The starting design is a 92-residue minibinder that sits edge to edge with a strand of its target, a class I SAM-dependent methyltransferase from Bacillales.

Target sequence: MNAWYEEHFQTDYIKIYQHRHSEAGSELKDLLEFIPWKKGQSVLDLCCGYGRHSRYLAQLGWRVTGVDLSAPLLQEAINLSLNMPIQYMRCDMRKIPFRKEMDLVVNMFTSFGYFESDDENEKVIEGISHSLKDGGYFIMDYLNPTFVEENLIPYSREEVGSVELIQYRRIVGGHVHKKIIIKSGNDEKRYEEVIKLYHKEKMLSMLNSYGLIVQDILGHYDASCFNSRQSPRMIFICQKGVKKI

Starting binder sequence: EIKEKELKINDKITIRIYVDDDDDDGPYLYAVNVGGFWFSIQIEKDGSASLRVSPDDDDDEELDEEAKEIAEKLKEKLSEVFGVDFDLKIEL

Modelled complex:
Amino acid sequence: MNAWYEEHFQTDYIKIYQHRHSEAGSELKDLLEFIPWKKGQSVLDLCCGYGRHSRYLAQLGWRVTGVDLSAPLLQEAINLSLNMPIQYMRCDMRKIPFRKEMDLVVNMFTSFGYFESDDENEKVIEGISHSLKDGGYFIMDYLNPTFVEENLIPYSREEVGSVELIQYRRIVGGHVHKKIIIKSGNDEKRYEEVIKLYHKEKMLSMLNSYGLIVQDILGHYDASCFNSRQSPRMIFICQKGVKKI
Amino acid sequence: EIKEKELKINDKITIRIYVDDDDDDGPYLYAVNVGGFWFSIQIEKDGSASLRVSPDDDDDEELDEEAKEIAEKLKEKLSEVFGVDFDLKIEL
């Protein structure tokens, strides 16, 4: 299986993501109301892609570190972030090097669950916990497995600018398999994603076991309460080392 | 294992970099804004390496000359850390 960051990653895929640039504020604005913060605090944008959330957070006054494994996406993030107080690094999320430096970690747009084993995915959670200061916050924007299982769209086709985006989806062995086909003129690029489905109770258990105590669970970016059958997202607001009374 | 290294460039600019001394399966890429300058460090899988340096205020000739001095010093330190020659690009 080709990794999504390898040489098959093309500028056309970046163009598709660029059409979403204006949505970063609508994804984070209401979520940030659930944590205490002030200008000058540090945030890690874990799996930052081309940096749309990183740039939004920097505009709010955060000291931003953005990490992603995709060199092409990071290069675009760097080019779009000149003169902004943002640091970018290519990083495997299983090897997060920061220790007690972050006031906040954000992991947006379902960037968790991409490793085959629970042990590998748990390295990510452990690294997040280690990177946070005591009392620091973690926001995880994840898919809602029950909603996905009940509402899976097996085929979709859309046009984004001059590019045709075709996606096939199926659930096999507790995983969502997505095939992505990007057509631009006579050119065609193919990508595959496999995301392990972690239901709420498993996710709560994994987060708790690494000291990330869930304070709130939200159902989408307007910060509405999570409903297991109806919410399109499962968004965790966690605090390191604070037990909920 | 990933190790933090501090590269002191002058009295005002120190860059923290992270180096994995195990085998790496991809390019190295690190960018940071420190002291009014952008630094972008890139090492490809084939070993070709580049360092980009840009001042935040690109209309200030004093910052342009400072950028050149900082870039040359950083290039030397990075070459020592990574054992490769860096292609230096100063974007004014």

Nothing here has been made or assayed, so every structure and binding effect is a prediction.

The binder's third strand pairs with the target through backbone hydrogen bonds, from L29 to target R90 and from A31 to target Y88. On one side, those binder residues touch the target helix carrying L74 and I78. On the other, binder Y18 and Y30 cover target M89. Around them, binder R16 forms a salt bridge with target E101, D20 with K95, and both D24 and D25 with R90. Each step alters the best design so far, the parent.

We begin with D24G, L29K and D56E, which give a large predicted loss. The variant has no reliable placement on the target, so we can only reason from the parent. Glycine removes a loop's salt bridge to target R90, lysine puts a charge against hydrophobic L74 and I78, and glutamate lengthens a contact with N83. The lysine is a plausible culprit, but its effect is not isolated.

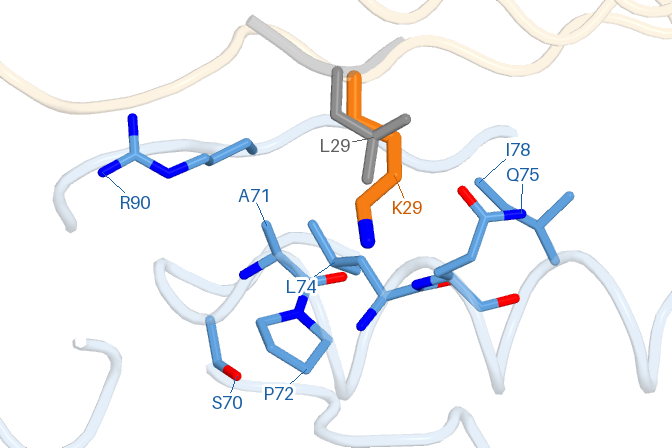
L29K, overlaid on the parent's pose near target L74, I78 and R90, with the old side chain gray, the new one orange and target residues blue. Dashes in these pictures mark polar contacts in a single prediction; the text counts only contacts that most of the models share.

Next, N33Y is predicted to be harmless. This third-strand asparagine only grazes target N83, M84 and I86, whereas tyrosine rests on P85. Rings often stack well on proline, but this contact brings no evident advantage, and the parent stays.

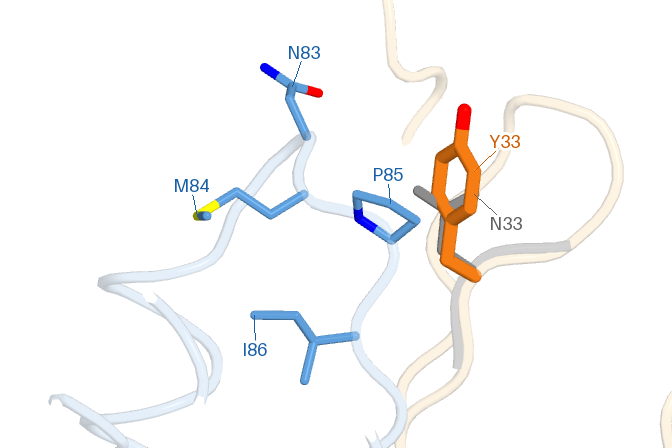
N33Y beside target N83, M84, P85 and I86.

L29I is predicted to improve binding. The backbone hydrogen bond to target R90 survives, while the side chain trades L74 and I78 for A71 and R90. Binder W38 also shifts from target S81 to I78. Isoleucine branches close to the backbone and favors strands, so it may steady the paired edge as well as fit this surface. This variant becomes the parent.

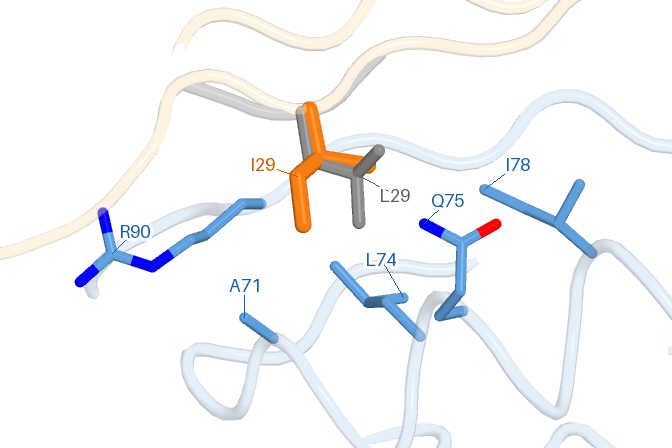
L29I among target A71, L74, I78 and R90.

Y30D, N33R and R52K together are predicted to impair binding severely, and no dependable pose emerges. In the parent, Y30 lies on target Q87 and M89 and hydrogen-bonds to Q87, while N33 and fifth-strand R52 make only glancing contacts. Replacing that ring with aspartate, small, charged and poorly suited to strands, could undermine the interface, though the other substitutions may contribute.

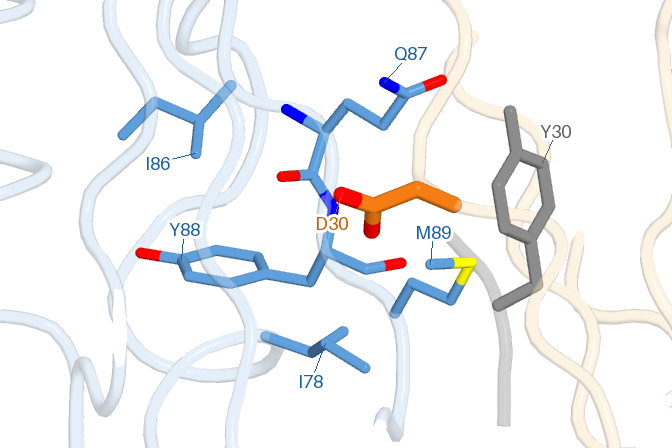
Y30D, overlaid on the parent's pose, near target Q87, Y88 and M89.

With Y18L, G26D and I29L, the binder is predicted to bind more weakly. Leucine 18, on the second strand, still meets target M89, P97 and F98, and leucine 29 touches A71 and L74. Binder D26 and D23 gain salt bridges to target K95, but D24 loses its bridge to R90, and binder I2 and P27 lose some packing. Undoing the isoleucine probably costs something, and a smaller side chain at 18 may too. We keep the parent.

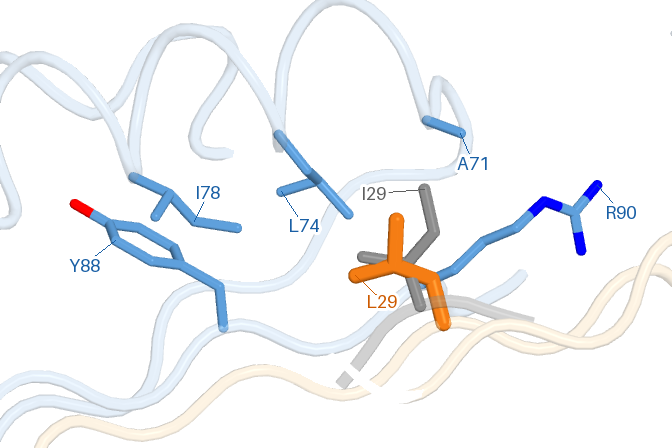
I29L near target A71, L74 and R90.

The combination of Y18F, Y30F and W38H brings a predicted gain. F18 keeps the contacts with target M89, P97 and F98. F30 stays on Q87 and M89 but gives up the hydrogen bond to Q87. On the fourth strand, histidine keeps tryptophan's contact with target L82 and lets go of I78. Plain phenyl rings may suit the largely nonpolar patch around M89, although no single substitution can take the credit. All three are carried forward.

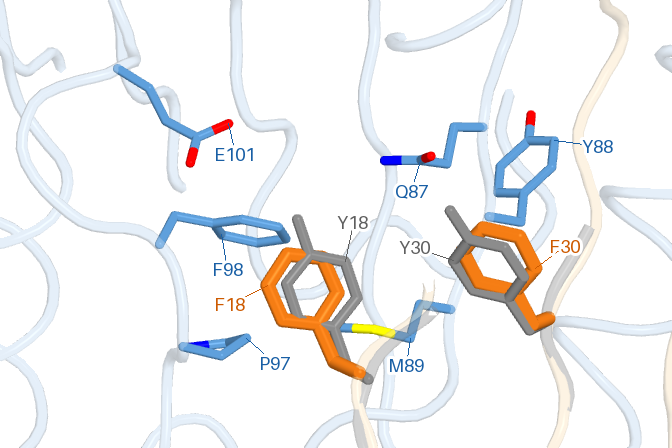
Y18F and Y30F against target Q87, M89, P97 and F98.

G26R, A31S and D56Y leave predicted binding about where it was. Like glycine, the loop arginine hardly reaches target R90. Serine preserves alanine's contact with I78 and its backbone pairing with Y88, and tyrosine settles on N83. Binder N33 adds a hydrogen bond to the target's M84 backbone, yet the parent stands.

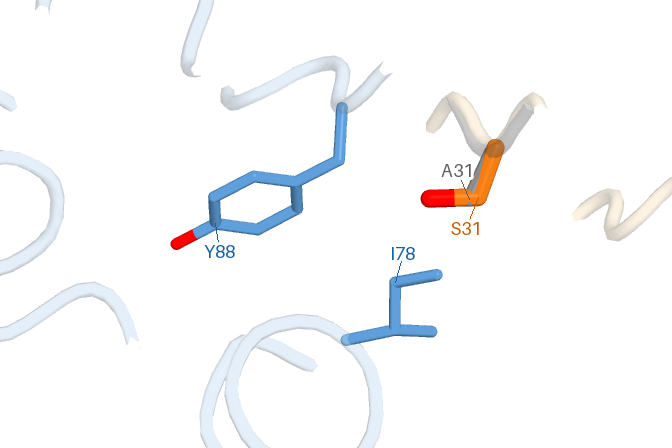
A31S, from the combined variant, beside target I78 and Y88.

On its own, A31S makes no real predicted difference. Either side chain touches target I78, and the bond to Y88 belongs to the backbone. Serine is presumably small enough to fit where alanine does.

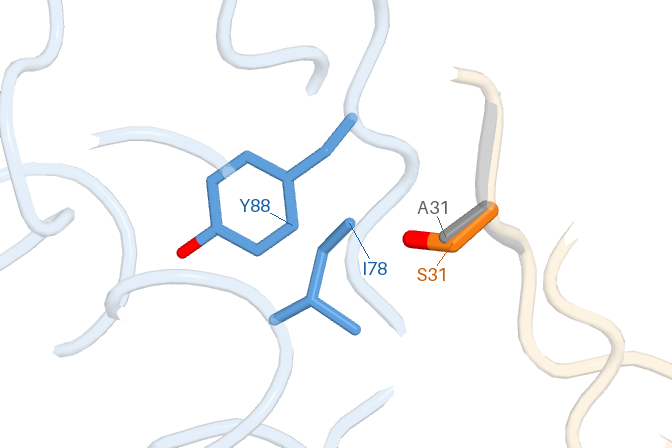
A31S alone, with target I78 and Y88.

D56Y alone is predicted to be neutral. The loop aspartate only brushes target N83, while tyrosine packs against it, and binder N33 gains hydrogen bonds to the target backbone at S81 and M84. Contacts at this rim may be too exposed to water to add much.

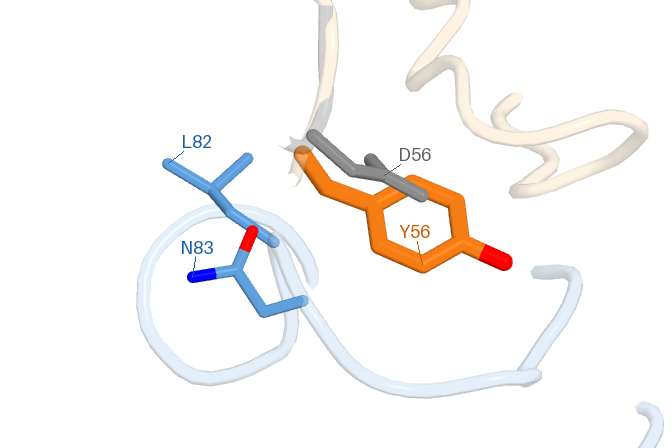
D56Y next to target L82 and N83.

For G26R by itself, the prediction is essentially unchanged. Position 26 remains at the fringe of target R90, which may be why a positive charge is tolerated. Elsewhere, binder D23 bridges to target K95 and N33 bonds to the M84 backbone. The earlier combination thus seems not to have hidden opposing effects.

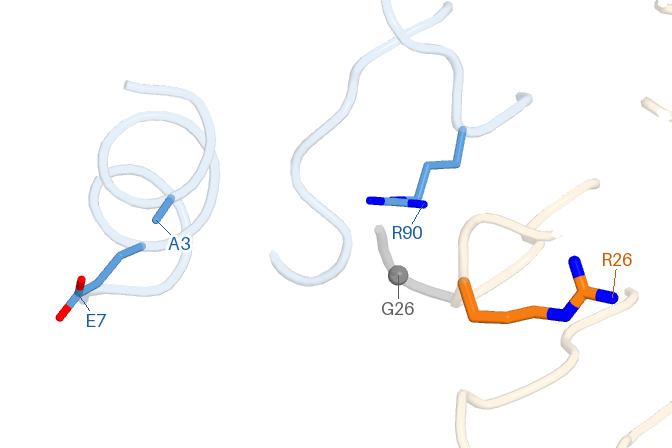
G26R with target A3, E7 and R90.

Q42I yields neither a predicted gain nor a loss. This fourth-strand glutamine hydrogen-bonds to Q75 on the target helix, which isoleucine scarcely touches. That bond appears dispensable, perhaps because water can replace it.

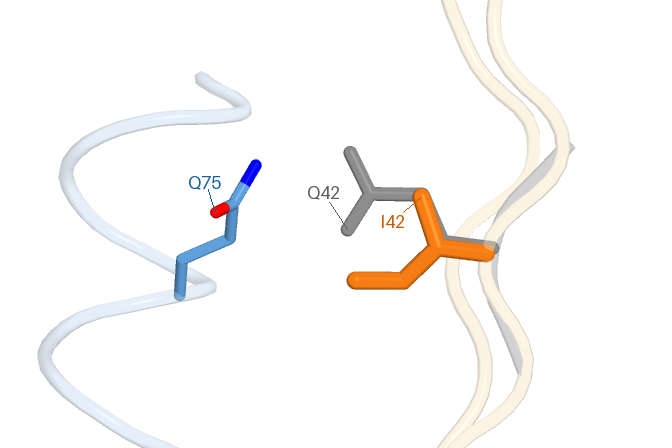
Q42I opposite target Q75.

The substitution F18H is predicted to be harmless. Histidine lies on the same target M89, P97 and F98 as phenylalanine. Binder E4 comes near the like-charged target E101, and N33 swaps packing on M84 for hydrogen bonds to the target backbone. A more polar ring seems acceptable here, which cautions against explaining the earlier gain by hydrophobicity at 18 alone.

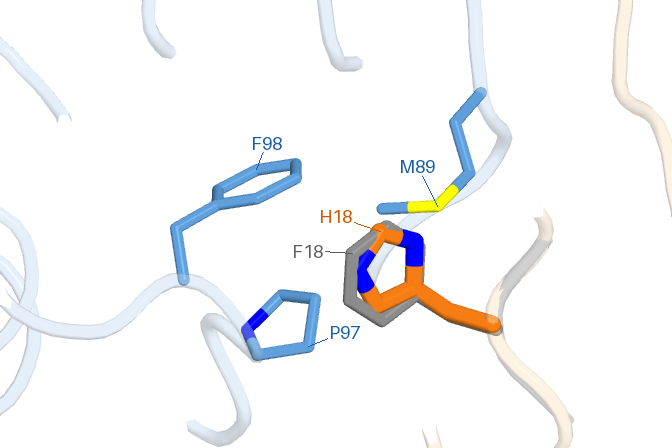
F18H against target M89, P97 and F98.

With S40A, predicted binding holds steady. The fourth-strand serine only skims target I78, and alanine makes no lasting contact. Binder N33 also loses its packing on target M84. Apparently neither contact carries much weight.

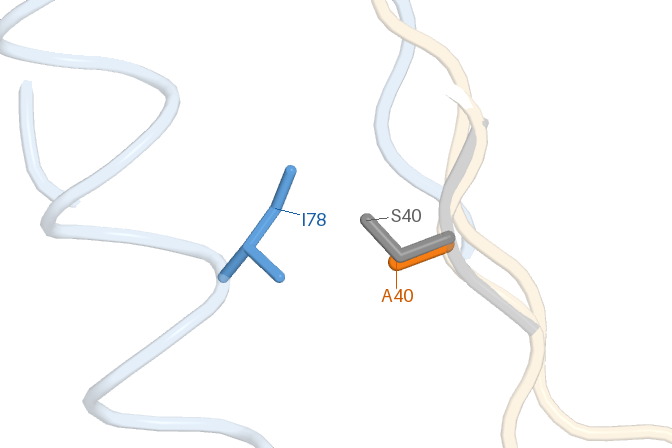
S40A near target I78.

E1D, F18W and P27T together are predicted to bind about as well as the parent. Position 1 has no persistent target contact either way, and tryptophan covers the familiar M89, P97 and F98. Loop residue P27 rests on target A71 and R90, with a backbone hydrogen bond to R90; threonine loses the packing but still hydrogen-bonds to R90. Binder N33 again bonds to the target's M84 backbone. There seems to be room for a larger ring at 18, though offsetting effects are possible.

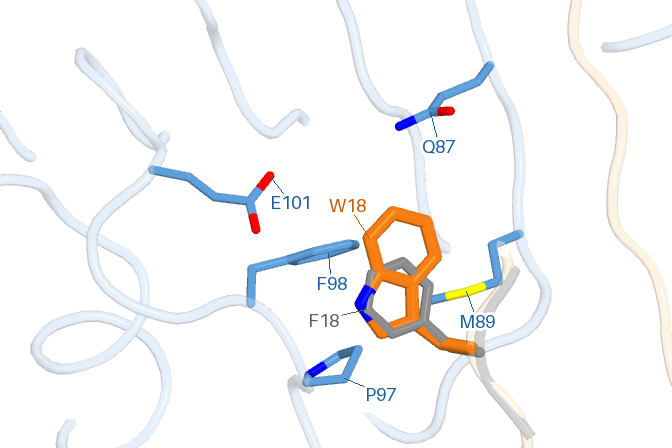
F18W among target Q87, M89, P97, F98 and E101.

D23N has little predicted effect. The loop aspartate is only marginally in touch with target R90, and asparagine has no stable contact, so this charge probably contributes little.

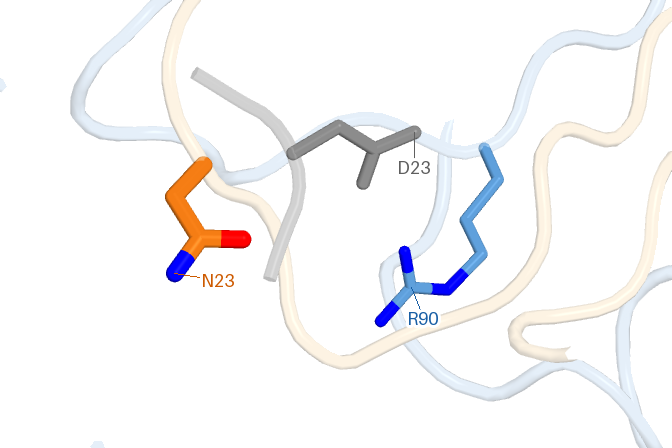
D23N near target R90.

The best design overall carries Y18F, L29I, Y30F and W38H. It has a confidently modelled interface and is predicted to bind more tightly than the starting design.

Final binder sequence: EIKEKELKINDKITIRIFVDDDDDDGPYIFAVNVGGFHFSIQIEKDGSASLRVSPDDDDDEELDEEAKEIAEKLKEKLSEVFGVDFDLKIEL

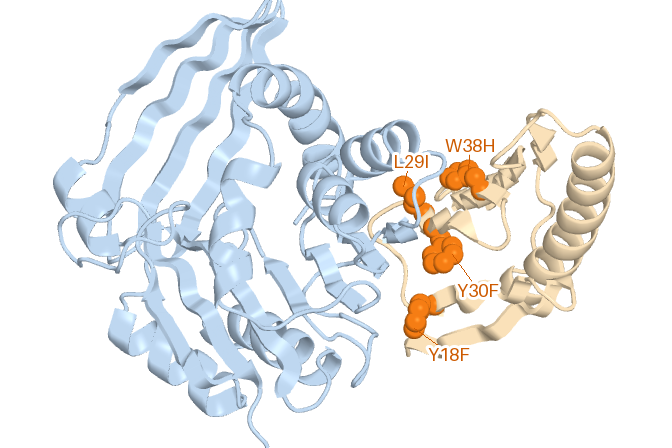
The final complex, with the target pale blue, the binder pale orange and side chains that differ from the start as orange spheres.

So what does this target want? The predictions favor a binder strand whose positions 29 and 31 pair with the backbone of target R90 and Y88. At 29 they prefer isoleucine to leucine, lying against target A71, L74 and R90, while at 31 a small alanine or serine fits beside I78. They favor rings at 18 and 30 over the target's M89 patch: phenylalanine at both, with histidine or tryptophan also tolerated at 18. Histidine at 38, against target L82, accompanies those phenylalanines in the best design. Salt bridges from binder R16 to target E101 and from D20 to K95 remain, though their value is untested.

The predictions argue against charges at 29 or 30, and perhaps leucine at 18, bearing in mind that each came with other substitutions. Extra contacts at the rim, through binder positions 33 or 56, bring no predicted benefit, so the paired strand and the packing on either side of it deserve attention first.